Mutating a nanobody against an Amaricoccus BLUF domain

The starting design is a nanobody that sets its three CDR loops against a helix and a neighboring strand of a BLUF domain-containing protein from Amaricoccus. All structures and binding changes here come from computational prediction, and none was measured in an experiment.

Target: MVVWRPEASLIQLVFTCGGGQNLTPDALQVLVDDLGRANARAKLTGLLLRQGDSFYGVLEGSERRMLARVESMISDPRLGGVRVLKEEAIAQRRFGNWSFGALPAVHQASNAAEDFIIRLAQRKR

Starting nanobody: DVQLQESGGGLVQAGGSLRLSCAASGSISALWIVGWWRQAPGKEREFVARITRDGRIGLADSVKGRFTISIDSAENTLALQMNRLKPEDTAVYYCFAFRGITYWGQGTQVTVSS

Here is the predicted structure of the unmutated complex.
């Protein structure tokens, strides 16, 4: 079903960050749940992929909500070194919700991982 | 790459005022987030104030009503006006910016004496 509502200015952000050292599986789950709730409250869609101590992510939404969310991520001690790989104005969202997963093994070299998340973010979904 | 340089720190008596400035190498209004953090002796660095690119301001509870953050686009500087200073405000104050990654200035000392 196609919704005919003009979107306000939307941006897509592709980024990496650290996931903090020594996260136990339980601490990781808490972090992922917290990120998911924060993104939902901010009406942000996208995904987050984990490889070791690194995260690779896509977020989409209004600039106002994105700025607030980026500020909170930078301030979160469980996340390290937020670095934006790409910022793009978009006409419509490419992700229907927000999800979390593992980076596929074939893309786990550092340069390949960044390339992969950038290409994934560009695909229409 | 963004370079940040703080100025305006110094020694002031409790109840007094200081104005800190931070000069940026690129257009400050294009940065996603700009602001100030501080670090008191023996403490972790703590948030003080910030402005996002859309103009929204956030202040730490401990400084609300006393500190004002602003951008001077003509001078390309970020400012922190600090009024009714307390000894607890004694710290090194760091200018901070986010544009793709986080950038820090080198810090300026503010000392508030009783």

Numbering is sequential along each chain, not by an antibody scheme. In CDR1, W32 lies among target I11, L13, M66, L67 and V70 and hydrogen-bonds to target E87, with I33 alongside. CDR2 is highly charged: R50 pairs with target E71, R53 pairs with target E63, and R56 lies against target R64. In CDR3, F98 covers a hydrophobic patch, while G100 and I101 meet the target strand. Each mutant is compared with the parent, the best design up to that point.

1. G58→R changes a CDR2 glycine that has no steady contact with the target. Predicted affinity is much higher, and this mutant becomes the parent. R58 forms a salt bridge with target E71, joining R50. The long cationic side chain probably helps by reaching a carboxylate that has room for another partner.

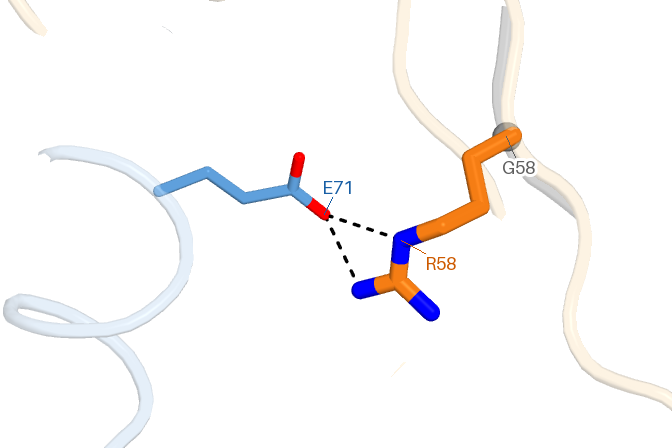
G58→R beside target E71, with the old side chain gray, the new one orange and target residues blue. In every panel, a dashed line is a polar contact in that particular model; some don't hold up in repeat predictions, and the text doesn't count them.

2. R56→D reverses the charge of a CDR2 residue that touches target R64, positive against positive. The mutant is predicted to bind worse and is set aside. D56 finds no steady partner, and although binder D54 now meets R64, W32 loses target M66 and V70. Aspartate may be too short to exploit its complementary charge.

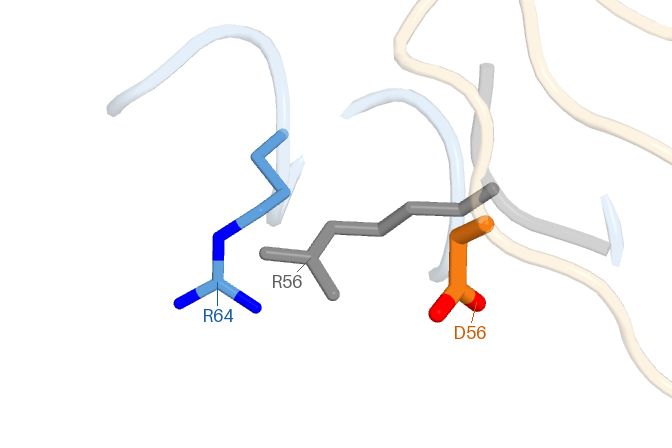
R56→D with target R64.

3. R50→W replaces the arginine that rests against target E71 and pairs with its charge. This is predicted to be severely damaging, so the parent stays. W50 touches target E71, I74 and S75, and binder F96 gains I74, but the salt bridge is gone. Extra surface apparently cannot make up for setting a bulky ring against a carboxylate.

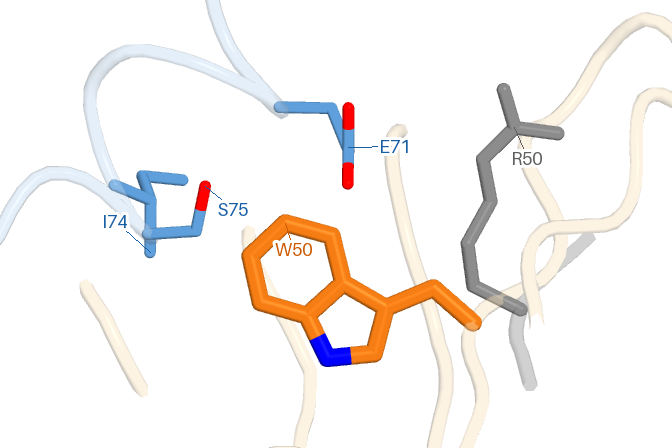
R50→W with target E71, I74 and S75.

4. T52→S, R53→S and I101→Y come together. In the parent, T52 touches target L67, R53 bridges to target E63 and E87, and I101 lies on target R83. The mutant is far less likely to bind, by the model, and is dropped. It has no reliable placement on the target. Losing R53's charge is a plausible cause, though the mutations cannot be separated.

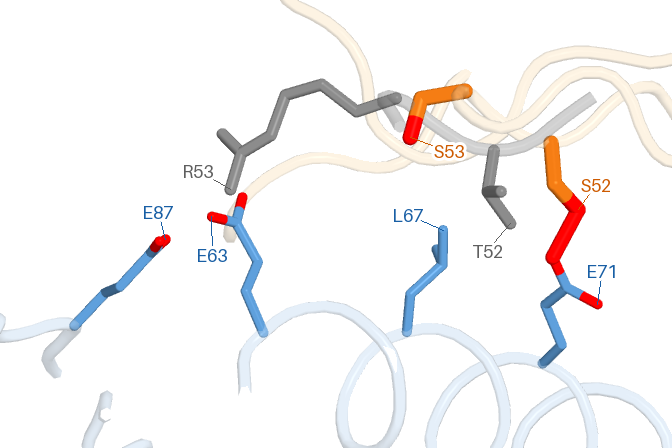
T52→S and R53→S with target E63, L67, E71 and E87.

5. I33→K, R50→N and R56→Q alter residues that contact target V70 and E71, E71, and R64, respectively. Predicted affinity falls steeply, and the parent is kept. The model cannot settle on a binding mode. A charge beside hydrophobic V70 and the loss of R50's salt bridge could both contribute.

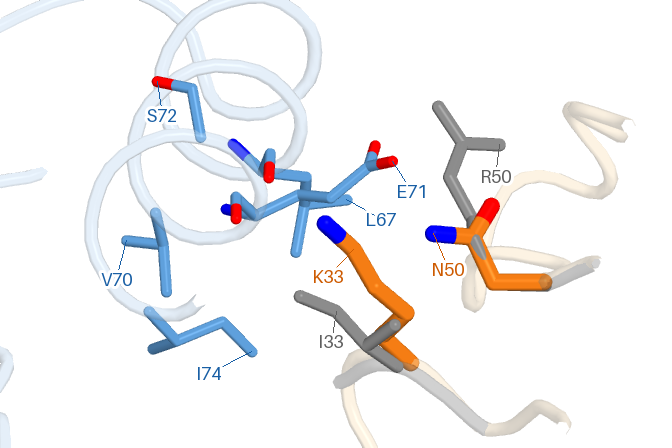
I33→K and R50→N, overlaid on the parent's pose, with target L67, V70, E71 and I74.

6. F98→W, G100→P and I101→L rework CDR3. F98 covers target V70, I74, V82 and V84, G100 hydrogen-bonds backbone to backbone with V84, and I101 touches R83. The set is predicted to be very damaging and is discarded. No convincing complex emerges. Proline lacks an amide hydrogen and restricts the backbone, which may spoil the strand pairing, and tryptophan may crowd the patch.

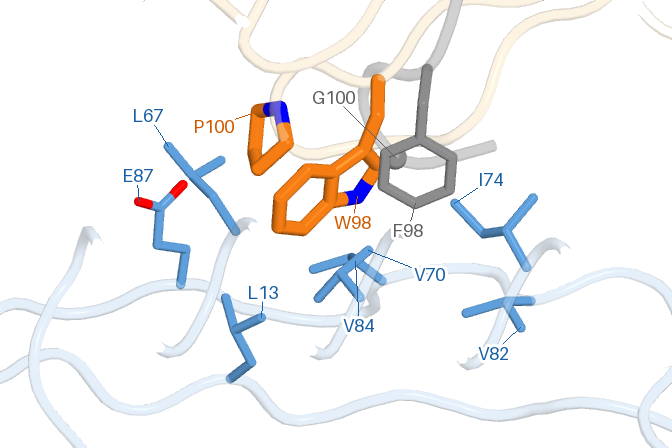
F98→W and G100→P with target V70, I74, V82 and V84.

7. I33→V, R50→K and I101→Y change the side chains meeting target V70 and E71, E71, and R83, respectively. This mutant is predicted to bind much worse and is not kept. K50 preserves the E71 salt bridge and hydrogen-bonds to target S75, V33 trades V70 for I74, and Y101 stays on R83. Elsewhere, binder D54 pairs with target R64, but R56 leaves it, and W32 and R53 lose their polar links to target E87. Those losses may matter, but no single mutation can be blamed.

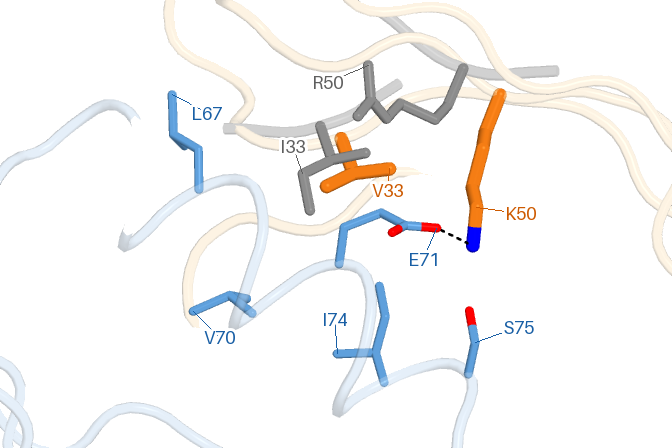
I33→V and R50→K with target V70, E71, I74 and S75.

8. I101→V shortens the CDR3 side chain lying on target R83. The mutation is predicted to be tolerated, with no clear gain, so the parent retains isoleucine. V101 still reaches R83, while binder W32 loses target I11. The extra carbon of isoleucine seems to add little.

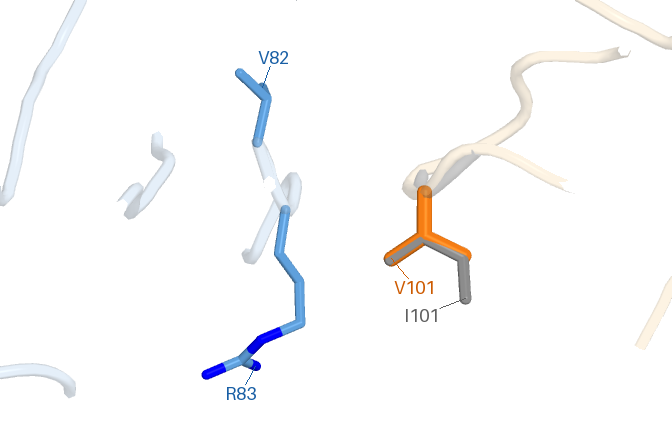
I101→V with target V82 and R83.

9. I33→P, R50→P and F98→I affect the contacts with target V70 and E71 and with the patch running from I74 to V84. By the model, binding is far less likely, and the parent stands. The nanobody's position becomes uncertain. A salt bridge and an aromatic ring disappear together, and the prolines could also distort the binder's backbone.

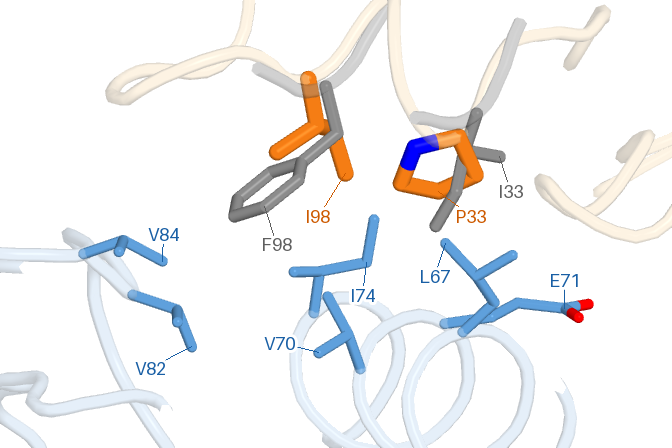
I33→P and F98→I, overlaid on the parent's pose, with target V70, E71, I74, V82 and V84.

10. S29→K, R58→A and I101→V alter a CDR1 residue with no steady partner, an arginine paired with target E71, and the contact with target R83. Predicted affinity is lower, and the mutant is set aside. Neither K29 nor A58 engages the target, and V101 keeps R83. Since I101→V alone was neutral, the lost salt bridge is the likeliest cause, though K29 is untested alone.

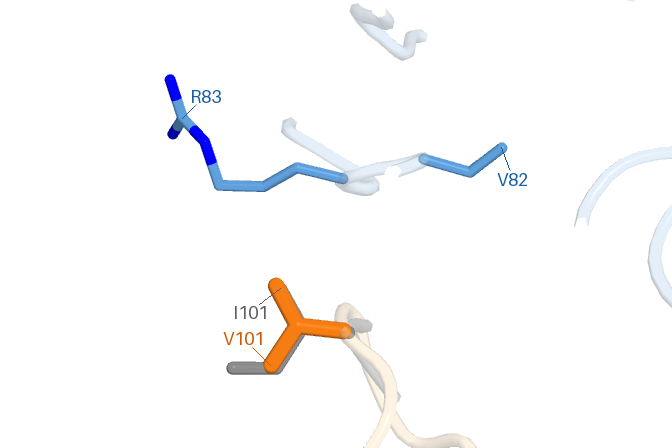
I101→V with target V82 and R83.

11. R50→P, F98→S and G100→M replace a partner of target E71, the ring over the hydrophobic patch, and the glycine bonded to target V84. The combination is predicted to be highly damaging and goes no further. It yields no dependable pose. Stripping away both charge and hydrophobic cover could explain that, so little can be said about M100.

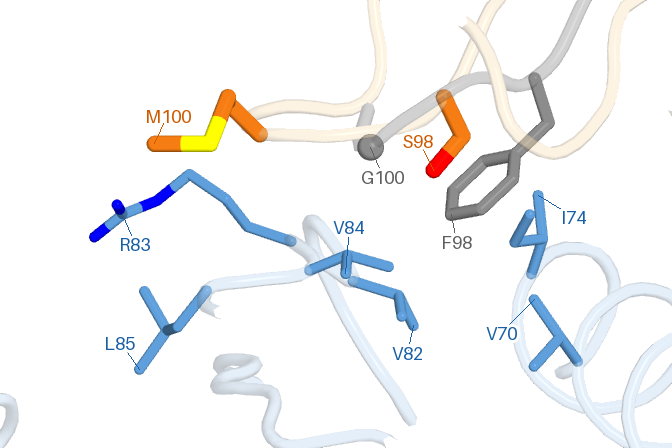
F98→S and G100→M with target V70, I74, V82 and V84.

12. R50→S, R58→S and G100→N remove both arginines paired with target E71 and add a side chain where the backbone meets target V84. The mutant is predicted to bind about as well as the parent, which is retained. S50 hydrogen-bonds to E71, S58 only grazes it, and N100 keeps the backbone bond. Binder R56 leaves target R64 to touch A68 and form its own salt bridge with E71. This apparent compensation suggests that E71 needs a cationic partner, but that its source can vary.

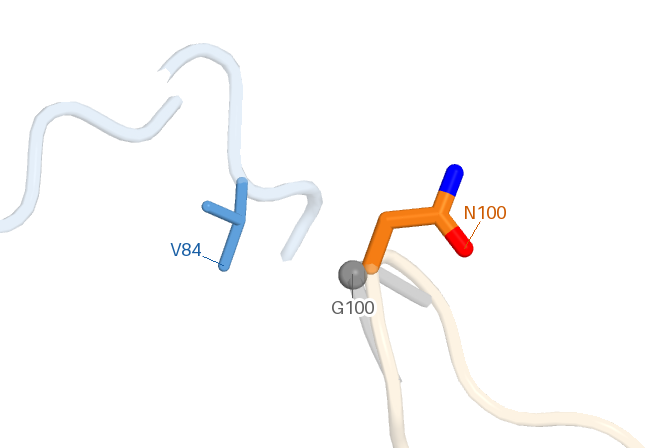
G100→N with target V84.

13. W32→E, I33→G and T52→W change the tryptophan lying between target L67, V70 and E87, its neighbor on V70 and E71, and the threonine on L67. Predicted affinity is far lower, so the parent carries on. The model finds no trustworthy docking. CDR1 probably suffers from losing its hydrophobic side chains and putting an acid near E87, while W52's effect is unresolved.

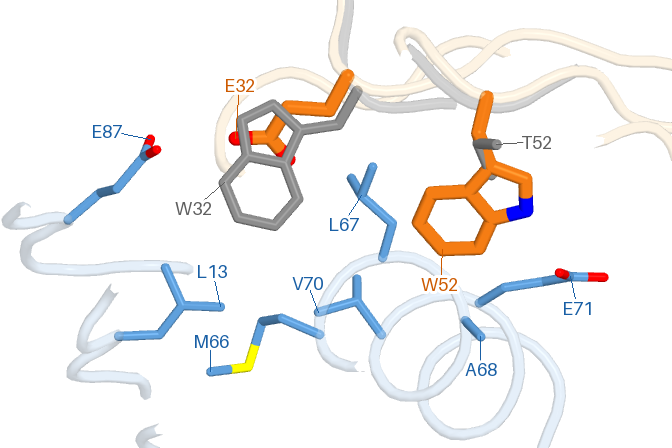
W32→E and T52→W, overlaid on the parent's pose, with target L13, L67, V70 and E87.

14. F96→W enlarges a residue at the base of CDR3 that only brushes target I74. The model predicts much worse binding, and phenylalanine stays. W96 is just as marginal against I74, and binder R56 loses its contact with target R64. The contacts do not explain so large a drop.

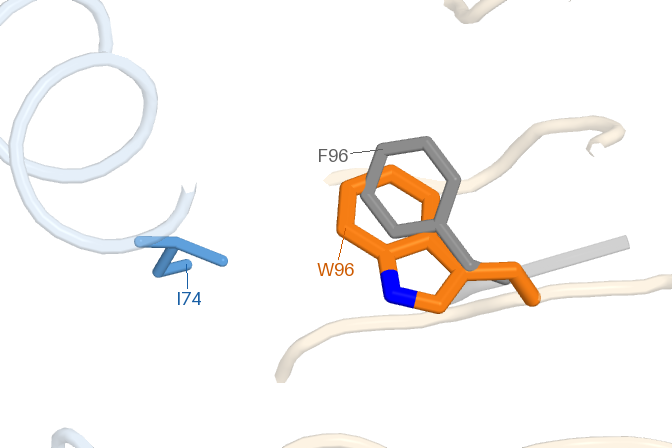
F96→W with target I74.

15. R50→L, R56→N and R58→L replace both partners of target E71 and the arginine against target R64. This is predicted to be strongly damaging, and the mutant is dropped. No well-defined complex results. Unlike mutant 12, it has no R56 to take over, which probably leaves E71 facing leucines with its charge unmatched.

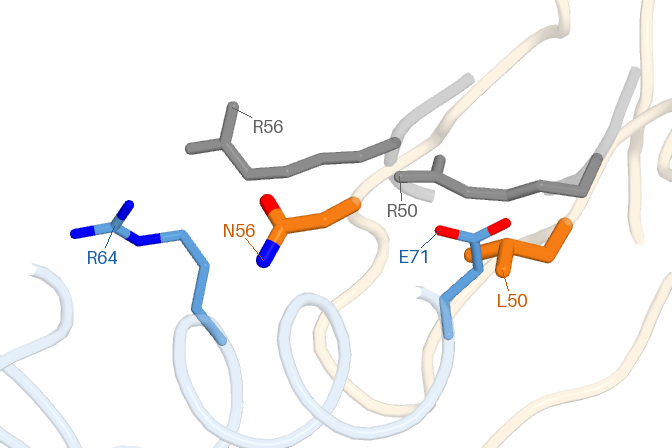
R50→L and R56→N with target R64 and E71.

16. R50→K, R53→E and G100→Q alter the residues bonded to target E71, to E63 and E87, and to the V84 backbone. The mutant is much less likely to bind, by the model, and the parent holds. Its placement is unreliable. E53 would face acidic residues, so repulsion is a reasonable suspect, though K50 also appeared in the much weaker prediction for mutant 7.

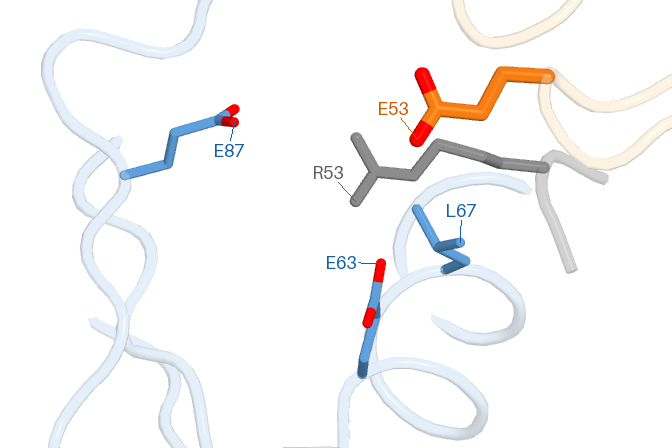
R53→E with target E63, L67 and E87.

17. F98→I swaps the ring covering target V70, I74, V82 and V84 for a branched aliphatic side chain. Predicted affinity drops sharply, and F98 is kept. The nanobody adopts a different pose, with I98 touching only I74. Hydrophobicity alone appears insufficient, and the broad phenyl ring probably fixes the binder's orientation.

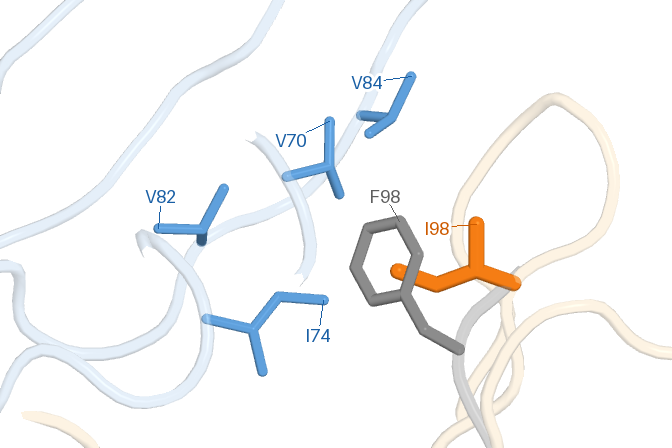
F98→I with target V70, I74, V82 and V84.

18. R50→G, F98→T and T102→S shrink a partner of target E71, the ring on the hydrophobic patch, and a CDR3 residue that skims target I74. The mutant is predicted to bind far worse and is discarded. The model cannot place it with confidence. Given mutant 17, losing the ring may be enough, although R50's charge goes too.

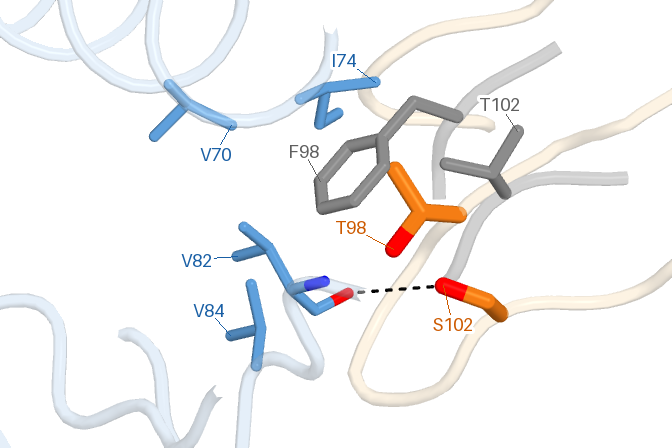
F98→T and T102→S with target V70, I74, V82 and V84.

19. T52→L, R56→Y and G100→W change the residues touching target L67, R64 and the V84 backbone. The set is predicted to be advantageous and becomes the parent. L52 spans target R64, L67 and A68. Y56 lies against R64 without a like charge, and binder D54 now forms a salt bridge with R64. W100 keeps the backbone bond and adds contact with target V84, K86 and E87. Binder W32 gives up target I11, M66 and V70 but gains V84, while I33 gains L67. Broader packing and better charge matching probably both help, but the credit belongs to the set.

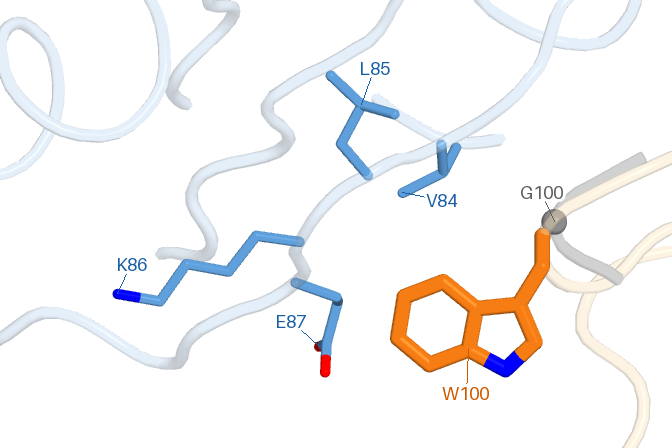
G100→W with target V84, L85, K86 and E87.

The best design overall is mutant 19, carrying G58→R, T52→L, R56→Y and G100→W. It is predicted to bind far better than the starting nanobody, with a confidently modelled interface.

Final nanobody: DVQLQESGGGLVQAGGSLRLSCAASGSISALWIVGWWRQAPGKEREFVARILRDGYIRLADSVKGRFTISIDSAENTLALQMNRLKPEDTAVYYCFAFRWITYWGQGTQVTVSS

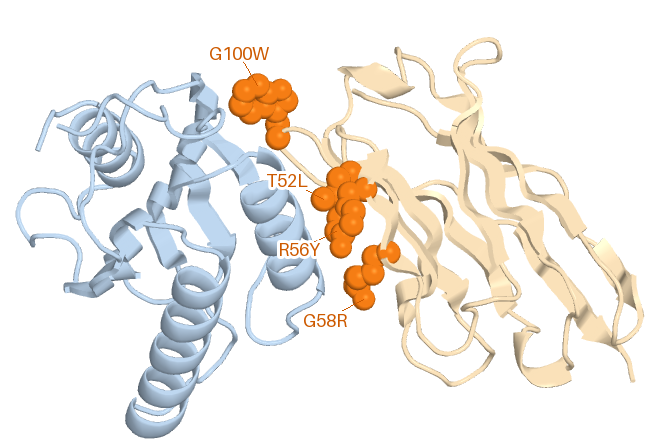
The whole final complex, with the target pale blue, the binder pale orange and side chains that differ from the start as orange spheres.

The predictions favor a binder that covers this target's hydrophobic surface and answers the charges around it. Target E71 wants cationic partners, best supplied here by R50 and R58, and target E63 is matched by R53. The patch at target V70, I74, V82 and V84 favors phenylalanine at binder position 98. W32 and I33 supply further hydrophobic cover around target L67, though neither was mutated alone.

Along the target strand, the predictions favor keeping the backbone bond from binder position 100 to V84, with isoleucine or valine at 101. Tryptophan at 100 is favored in combination with L52 and Y56, which join D54 around target R64. The changes to avoid, by the model, are leaving E71 without a positive partner, replacing F98 with something smaller, and introducing tryptophan at 50 or 96 or aspartate at 56. Prolines at the interface and acids at 32 or 53 also look unfavorable, though they were seen only in combinations.